# Reading the interface between an antibody Fv and a fungal cupin

The starting design was an antibody Fv modelled against a cupin type-2 domain-containing protein from Dikarya. It sat across a patch of strands and loops, making most of its contacts through the heavy-chain CDRs, with CDR-L1 also reaching the target. All structures and outcomes here were computed, with each swap judged on its modelled interface, and none was measured.

Target: MSSKQVHVVKSTSIQASSSGQTDGMTRMPAITNLASICSSIMLASPHSASAVHHHGAQDTIVYAVRGQGAVVSEGGKKRQELKQGDFALIPAYQEHQEVNDGDEEVEWVIVRSGGEPEVVNLEGWGKS

Starting design: VH: QVQLVQSGAEVKKPGASVKVSCKASGYTFTNYQIHWVRQAPGQGLEWMGYIISSYGGTNYHQNFKDRVTMTRDTSISTAYMELSRLRSDDTAVYYCARLPPPLYSENDEAPWGQGTTVTVSS VL: DIVMSQSPSSLSASVGDRVTITCKSSQSLLDEKLKINLLAWYQQKPGKSPKLLIYWASNRQSGVPDRFSGSGSGTDFTLTISSLQPEDFATYYCQQSYKNYTFGQGTKLEIK

Predicted complex (target, then binder):
């Protein structure tokens, strides 16, 4: 299927994608279309949030590199903070919102099942 | 196409409050922040803050933090700015706008509302 | 706040002149991860809303004439109008978005 070799993507080659961005949230693909999983970096500006969304059939693992961001879920009623070094699992179809309420940039590593990231933005909780 | 349309001019007494509306059309309201910027007569532009349309979270400039409230109603794609305890030096034109984010994805447009004149006089 | 200082505060020029307006920030506006300068330029005519001219220090917004150009990096930025037209007499603002949002005090460009 793939080349059957170790692939390294240098940090200097990781750039923001022009698609799939929302105000204050920058997604930077790292490894895509190479395996049964994909990865990216997300940067969140201070005082920013994503749209409410889910990732279809993909499970998502988040690793918090720096900053104090949060994942909001359950119709906006549940907020779970991620400090440096924390992991989160966002299950398939789980509606959620990434939030940075703080004054510092947030950086997360994102790993998803599937070879290419899927983002389904919603107009609100429970809406398509 | 992409438009921000604001409510009409207001005349207020010192100590009152004013609430300005900003209706968005022609784009997905919840994908973008709405900024508020004011301009006193003969003066420059003064950034007041923004609201995150999808989340409702706000970021206020320190000079306004105690008196400004920004809200939105996603069902009608409308943002609001309320300034309380008005003073004569709050006399200004108040604009809503989309300002360029760090990465300008889907971002050929940075619309401004037409402005709302608020006059505060005794 | 990041302080944005424009120079000059006003200037007079004739149609056809080349005009340069400068903007200095109190700290670097270069985002090291994105490799862009978070600096924009706006034009405002009397009684009108501001209009975006330049984003990322040097990128012309769609519909903005070629005579407008932006340059600079870090803390020092320049807006240039290569050949003034009658419709270019306005007030010009720089704006940083590196940390919150700050506008310069404006530069009023008047007909000589």
């Amino acid at each position: 299927m793939s080349s059957k070799q170790v692939h390294v993507v240098k940090s200097t080659s990781i750039q923001a994608s022009s698609s799939g961005q929302t105000d204050g949230m920058t997604r930077m693909p790292a490894i895509t279309n190479l395996a049964s999983i994909c990865s990216s970096i997300m940067l969140a500006s201070p005082h920013s949030a994503s749209a409410v969304h889910h990732h279809g059939a993909q499970d998502t693992i988040v690793y918090a590199v720096r900053g104090q961001g949060a994942v909001v879920s359950e119709g906006g009623k549940k907020r779970q903070e991620l400090k440096q070094g924390d992991f989160a699992l966002i299950p398939a179809y789980q509606e959620h919102q990434e939030v940075n309420d703080g004054d510092e940039e947030v950086e997360w590593v994102i790993v998803r099942s599937g070879g290419e990231p899927e983002v389904v933005n919603l107009e609100g909780w429970g809406k398509s | 196409q992409v438009q921000l349309v604001q409510s009409g001019a207001e005349v207020k007494k010192p100590g009152a409050s004013v609430k300005v509306s900003c209706k968005a059309s022609g784009y997905t309201f919840t994908n973008y922040q709405i900024h508020w910027v004011r301009q006193a007569p003969g003066q420059g532009l003064e950034w007041m803050g923004y609201i995150i349309s999808s989340y409702g979270g706000t970021n206020y400039h320190q000079n306004f933090k105690d008196r400004v409230t920004m809200t939105r109603d996603t069902s009608i794609s409308t943002a609001y700015m309320e300034l309380s305890r008005l003073r004569s030096d709050d006399t200004a034109v108040y604009y809503c706008a989309r300002l360029p984010p760090p990465l300008y994805s889907e971002n050929d447009e940075a619309p401004w509302g037409q402005g709302t004149t608020v006059t505060v006089s005794s | 706040d990041i302080v944005m200082s424009q120079s000059p505060s006003s200037l007079s020029a004739s149609v056809g002149d080349r005009v340069t307006i400068t903007c200095k920030s109190s700290q670097s506006l270069l985002d090291e991860k994105l490799k862009i300068n978070l600096l924009a330029w706006y034009q405002q005519k009397p009684g009108k809303s501001p209009k975006l001219l330049i984003y990322w220090a040097s990128n012309r917004q769609s519909g903005v004439p070629d005579r407008f150009s932006g340059s600079g990096s870090g803390t020092d930025f320049t807006l240039t109008i290569s050949s003034l037209q009658p419709e270019d007499f306005a007030t010009y603002y720089c704006q940083q978005s590196y940390k919150n949002y700050t506008f310069g005090q404006g530069t009023k460009l008047e007909i000589k």

Binder residues carry H: for the heavy chain or L: for the light chain and are numbered sequentially along each. Residues without a prefix, including H47 and L43, belong to the target.

H:N31, H:Y32, H:Q33 and H:P101 gathered around D23, in a target loop. CDR-H2 lay along P46 to S50 and reached Q97, V99 and D101. L:K33 formed a salt bridge with E107 but also sat near the positive R66, while L:D31 sat near the negative E105. Each round made one swap in the template, meaning the best design up to that point.

## Round 1: H:G57K

The first swap put lysine in place of H:G57, a CDR-H2 glycine with no steady target contact. The variant ranked lower, and the starting design remained the template. No reliable pose emerged, so contacts could not explain the drop.

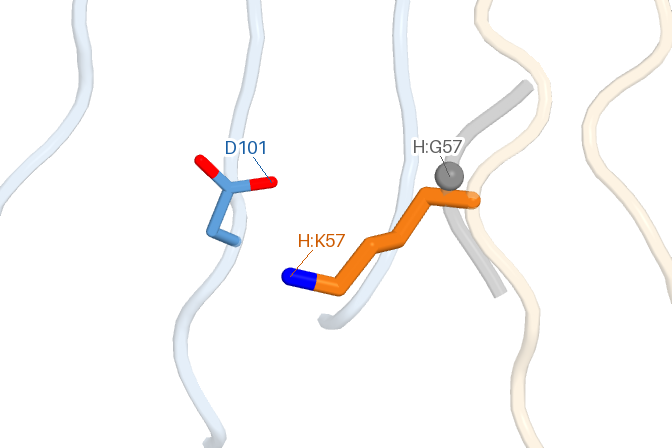
H:G57K is shown with target D101, with the old residue in gray, the new one in orange and the target in blue. In every panel, a dashed line is a polar contact in that particular model; some don't hold up in repeat predictions, and the text doesn't count them.

## Round 2: H:S105R

H:S105 in CDR-H3, which rested against Q21, became arginine. The predicted effect was negative, and serine stayed. The variant could not be placed with confidence. A long, charged side chain may have been hard to accommodate beside this target loop.

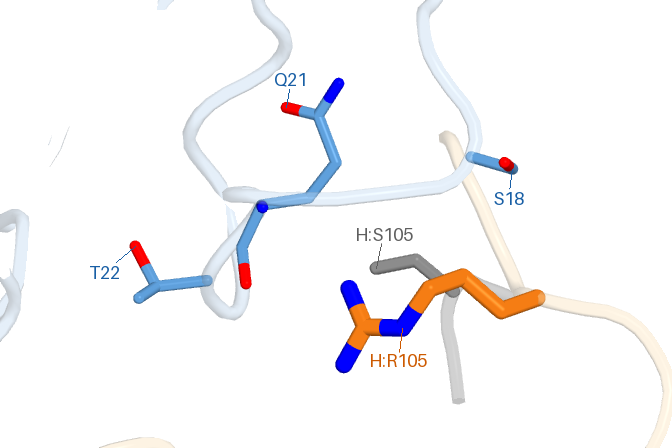
H:S105R is shown with target S18, Q21 and T22.

## Round 3: H:Y55Q

Glutamine replaced H:Y55, a CDR-H2 tyrosine that lay against A49, Q97, V99 and D101 and hydrogen-bonded to D101. This design ranked lower and was set aside. Its pose was uncertain, but glutamine can form hydrogen bonds while lacking a broad ring, so lost packing was a plausible cause.

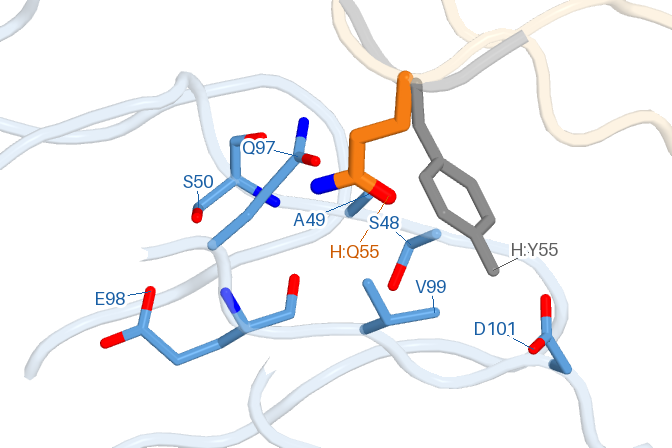
H:Y55Q is laid onto the template's pose, with target residues including A49, Q97, V99 and D101.

## Round 4: H:N31Q

H:N31 in CDR-H1, whose backbone hydrogen-bonded to the backbone of D23, was lengthened to glutamine. The ranking was about the same, so the template was kept. There was no dependable pose to inspect, though a bond between backbones need not depend much on the side chain.

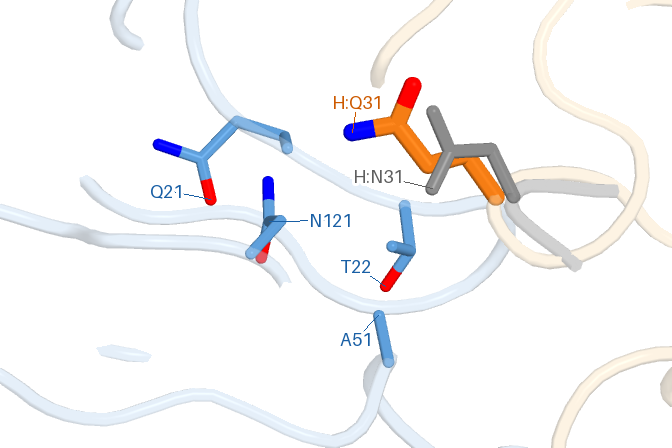
H:N31Q appears with target Q21, T22, A51 and N121.

## Round 5: H:Y32H

The neighbouring H:Y32, which leaned on D23, was swapped for histidine. The variant ranked far higher and became the template.

Histidine kept the packing against D23 and added a hydrogen bond to it. In CDR-H2, the backbone of H:S54 also gained a hydrogen bond to Q97. Histidine carries its polar atoms within a compact ring, whereas tyrosine holds its hydroxyl at the far tip. That shorter reach probably put a donor where the aspartate could use it.

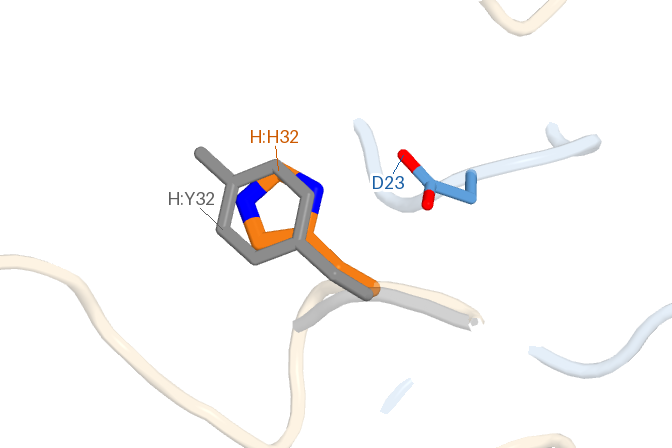
H:Y32H is shown with target D23.

## Round 6: H:L103N

In the new template, H:L103 of CDR-H3 touched A16 and T26. It was changed to asparagine, which is similar in size but polar. The predicted effect was positive, and the swap was carried forward alongside H:Y32H.

Asparagine hydrogen-bonded to the backbone of T22, G24 and M25 and nestled against D23, G24 and T26. Elsewhere, H:S105 gained a hydrogen bond to the S18 backbone, and L:L34 came against T26. The likely explanation was that this stretch of target offered backbone polar groups, which an amide can satisfy and a leucine side chain cannot.

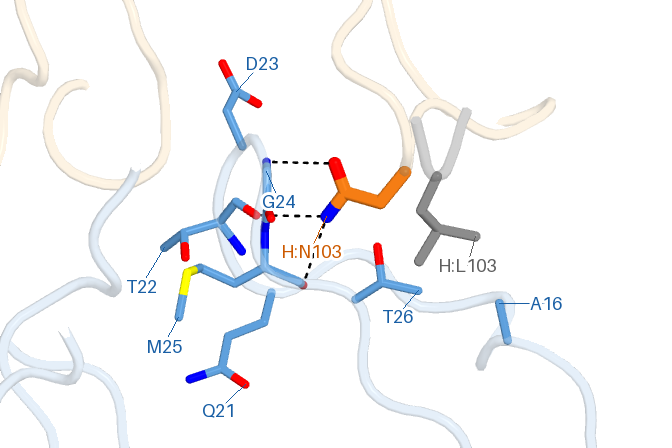
H:L103N is shown with target A16 and Q21 through T26.

## Round 7: H:G57K

H:G57, still without a steady contact, was again replaced by lysine, now in the template carrying both retained swaps. The predicted effect was neutral, and glycine stayed.

Lysine only grazed D101, while the hydrogen bonds from H:Y55 to R79 and from H:S105 to S18 disappeared. Bringing a positive charge near an aspartate evidently did not guarantee a useful pairing. The contrast with round 1 suggested that the cost of a swap depended on the rest of the design.

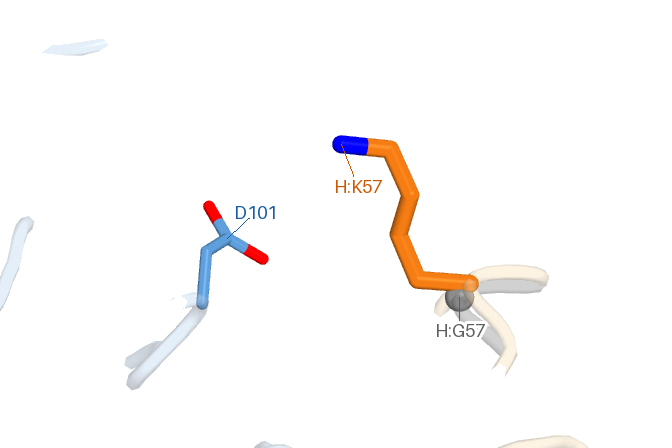
H:G57K appears with target D101.

## Round 8: L:K35R

Arginine was substituted for L:K35, a CDR-L1 lysine with no lasting hold on the target. The variant ranked about level with the template and was not adopted. Arginine reached out to hydrogen-bond with the backbone of T12 and I14, while H:S105 lost its bond to S18. These changes may have offset each other, or such peripheral bonds may have been worth little.

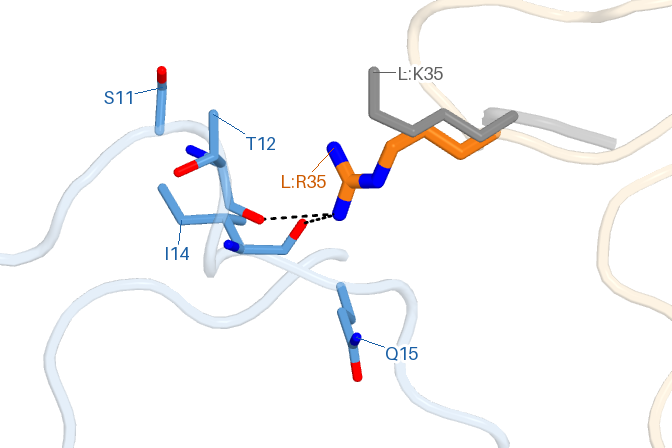
L:K35R is shown with target S11, T12, I14 and Q15.

## Round 9: H:Y55L

H:Y55 was swapped for leucine. In this template, the tyrosine covered A49, Q97, V99 and D101 and hydrogen-bonded to both R79 and D101. The predicted effect was strongly negative, so tyrosine was retained.

Leucine still met A49 and V99, but it lost the contacts with Q97, D101 and R79. H:N103 also stopped packing against D23, although H:S105 gained packing against S18. A hydrophobic side chain alone seemed insufficient for a site that combined a nonpolar surface with charged partners.

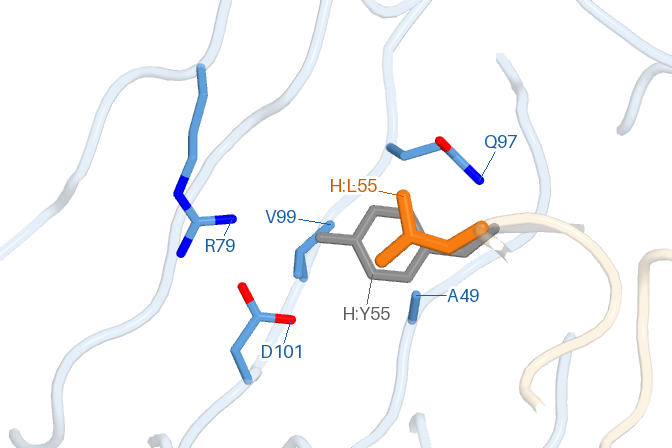
H:Y55L is shown with target A49, R79, Q97, V99 and D101.

## Round 10: H:P101S

H:P101, a CDR-H3 proline resting on D23, became serine. The ranking hardly moved, and the template stood. Serine preserved the D23 contact and added a hydrogen bond to the G24 backbone, but H:N103 lost its packing against G24 and H:S105 its bond to S18. The loop appeared to have traded contacts without a net gain.

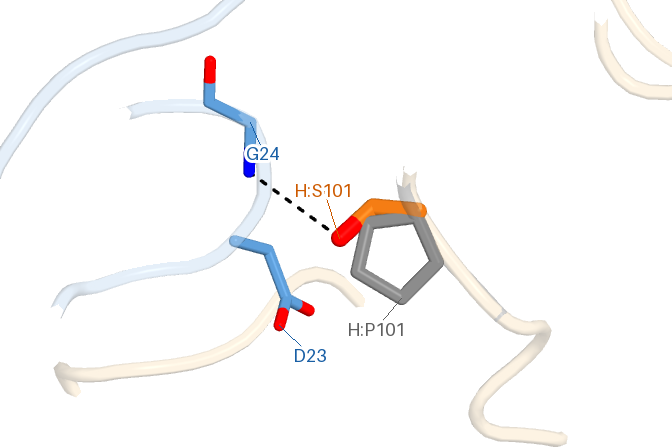
H:P101S appears with target D23 and G24.

## Round 11: H:S105T

Threonine took the place of H:S105, which in the template hydrogen-bonded to the S18 backbone. The predicted effect was neutral, and the swap was not kept. Threonine lay against S18 without that bond. Together with round 2, this suggested that a small side chain mattered more here than any particular hydrogen bond, although the two swaps were made in different templates.

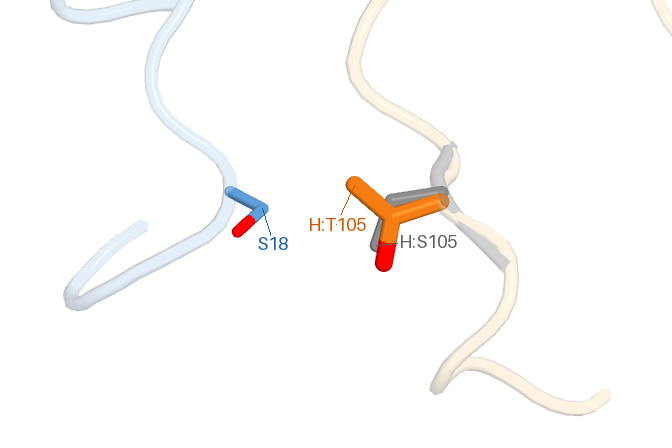
H:S105T is shown with target S18.

## Round 12: H:Y50T

H:Y50 in CDR-H2 pressed against H47 and hydrogen-bonded to the backbone of P46 and H47. It was cut down to threonine. The variant ranked about the same, leaving the template in place.

Threonine made no steady target contact, but H:Q33 picked up a hydrogen bond to the H47 backbone. This may have compensated for the missing tyrosine, or the original contacts may have contributed less than their appearance implied.

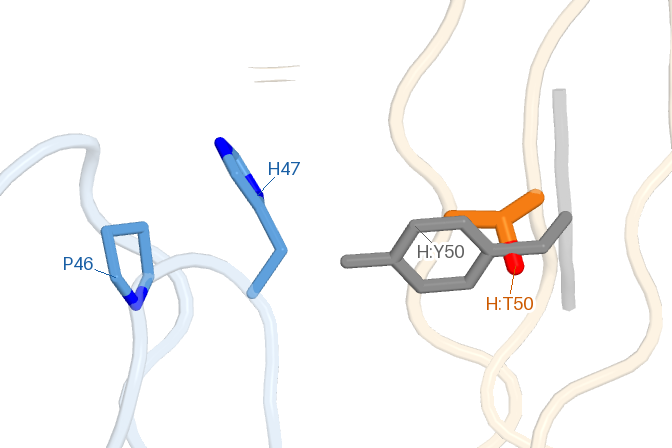
H:Y50T is shown with target P46 and H47.

## Round 13: H:Y55M

Methionine was tried at H:Y55, replacing the side chain that spanned A49, Q97, V99 and D101 and bonded to R79 and D101. The design ranked lower and was dropped.

Methionine merely brushed A49, Q97 and V99 and made no hydrogen bond to the target. Glutamine, leucine and methionine had now all fallen short, probably because none offered tyrosine's combination of a flat ring and a polar tip.

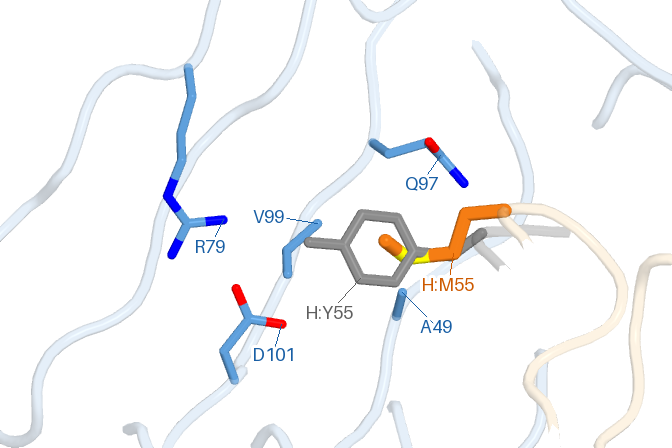
H:Y55M appears with target A49, R79, Q97, V99 and D101.

## Round 14: H:T58N

H:T58, a CDR-H2 residue in glancing contact with H47, was changed to asparagine. The ranking was essentially unchanged, and threonine stayed. Asparagine touched H47 just as lightly, and H:S105 lost its bond to S18. The position was probably too marginal for an exchange of small polar residues to matter.

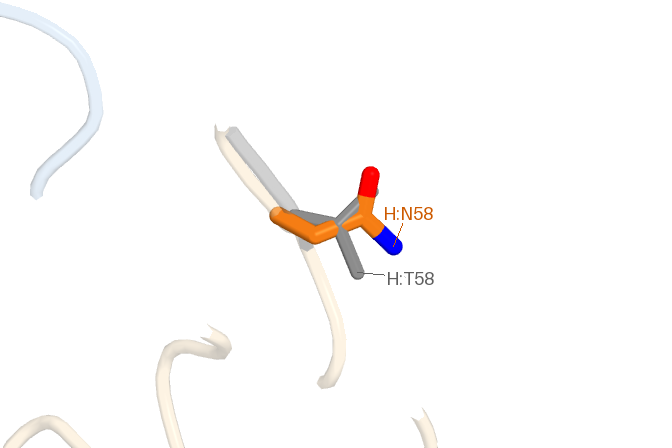
H:T58N is shown with no target residue close enough to be drawn.

## The final design

The best design was the template from round 6, carrying H:Y32H/H:L103N. It ranked far higher than the start, and its interface was predicted with confidence.

Final design: VH: QVQLVQSGAEVKKPGASVKVSCKASGYTFTNHQIHWVRQAPGQGLEWMGYIISSYGGTNYHQNFKDRVTMTRDTSISTAYMELSRLRSDDTAVYYCARLPPPNYSENDEAPWGQGTTVTVSS VL: DIVMSQSPSSLSASVGDRVTITCKSSQSLLDEKLKINLLAWYQQKPGKSPKLLIYWASNRQSGVPDRFSGSGSGTDFTLTISSLQPEDFATYYCQQSYKNYTFGQGTKLEIK

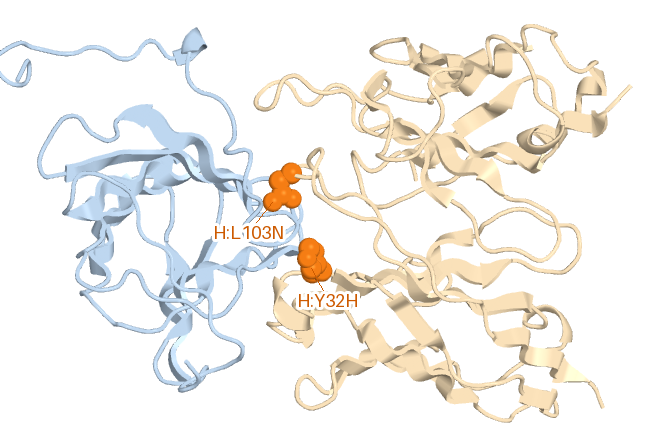
The whole final complex is shown with the target in pale blue, the binder in pale orange and the side chains changed by H:Y32H/H:L103N as orange spheres.

## What this target wanted from a binder

The predictions favored compact polar side chains around the target segment from T22 to T26. Histidine at H:32 supplied both packing and a hydrogen bond to D23, and asparagine at H:103 paired with the nearby backbone. On the patch formed by A49, Q97 and V99, they favored tyrosine at H:55, with a ring to cover the surface and a hydroxyl to reach R79 and D101.

The swaps to avoid were glutamine, methionine and especially leucine at H:55, along with arginine at H:105, which was tried only in the starting design. Lysine at H:57 was neutral at best. H:31, H:50, H:58, H:101 and L:35 each tolerated the swap tried, as H:105 tolerated threonine, but none of these improved predicted binding, even when a new hydrogen bond appeared.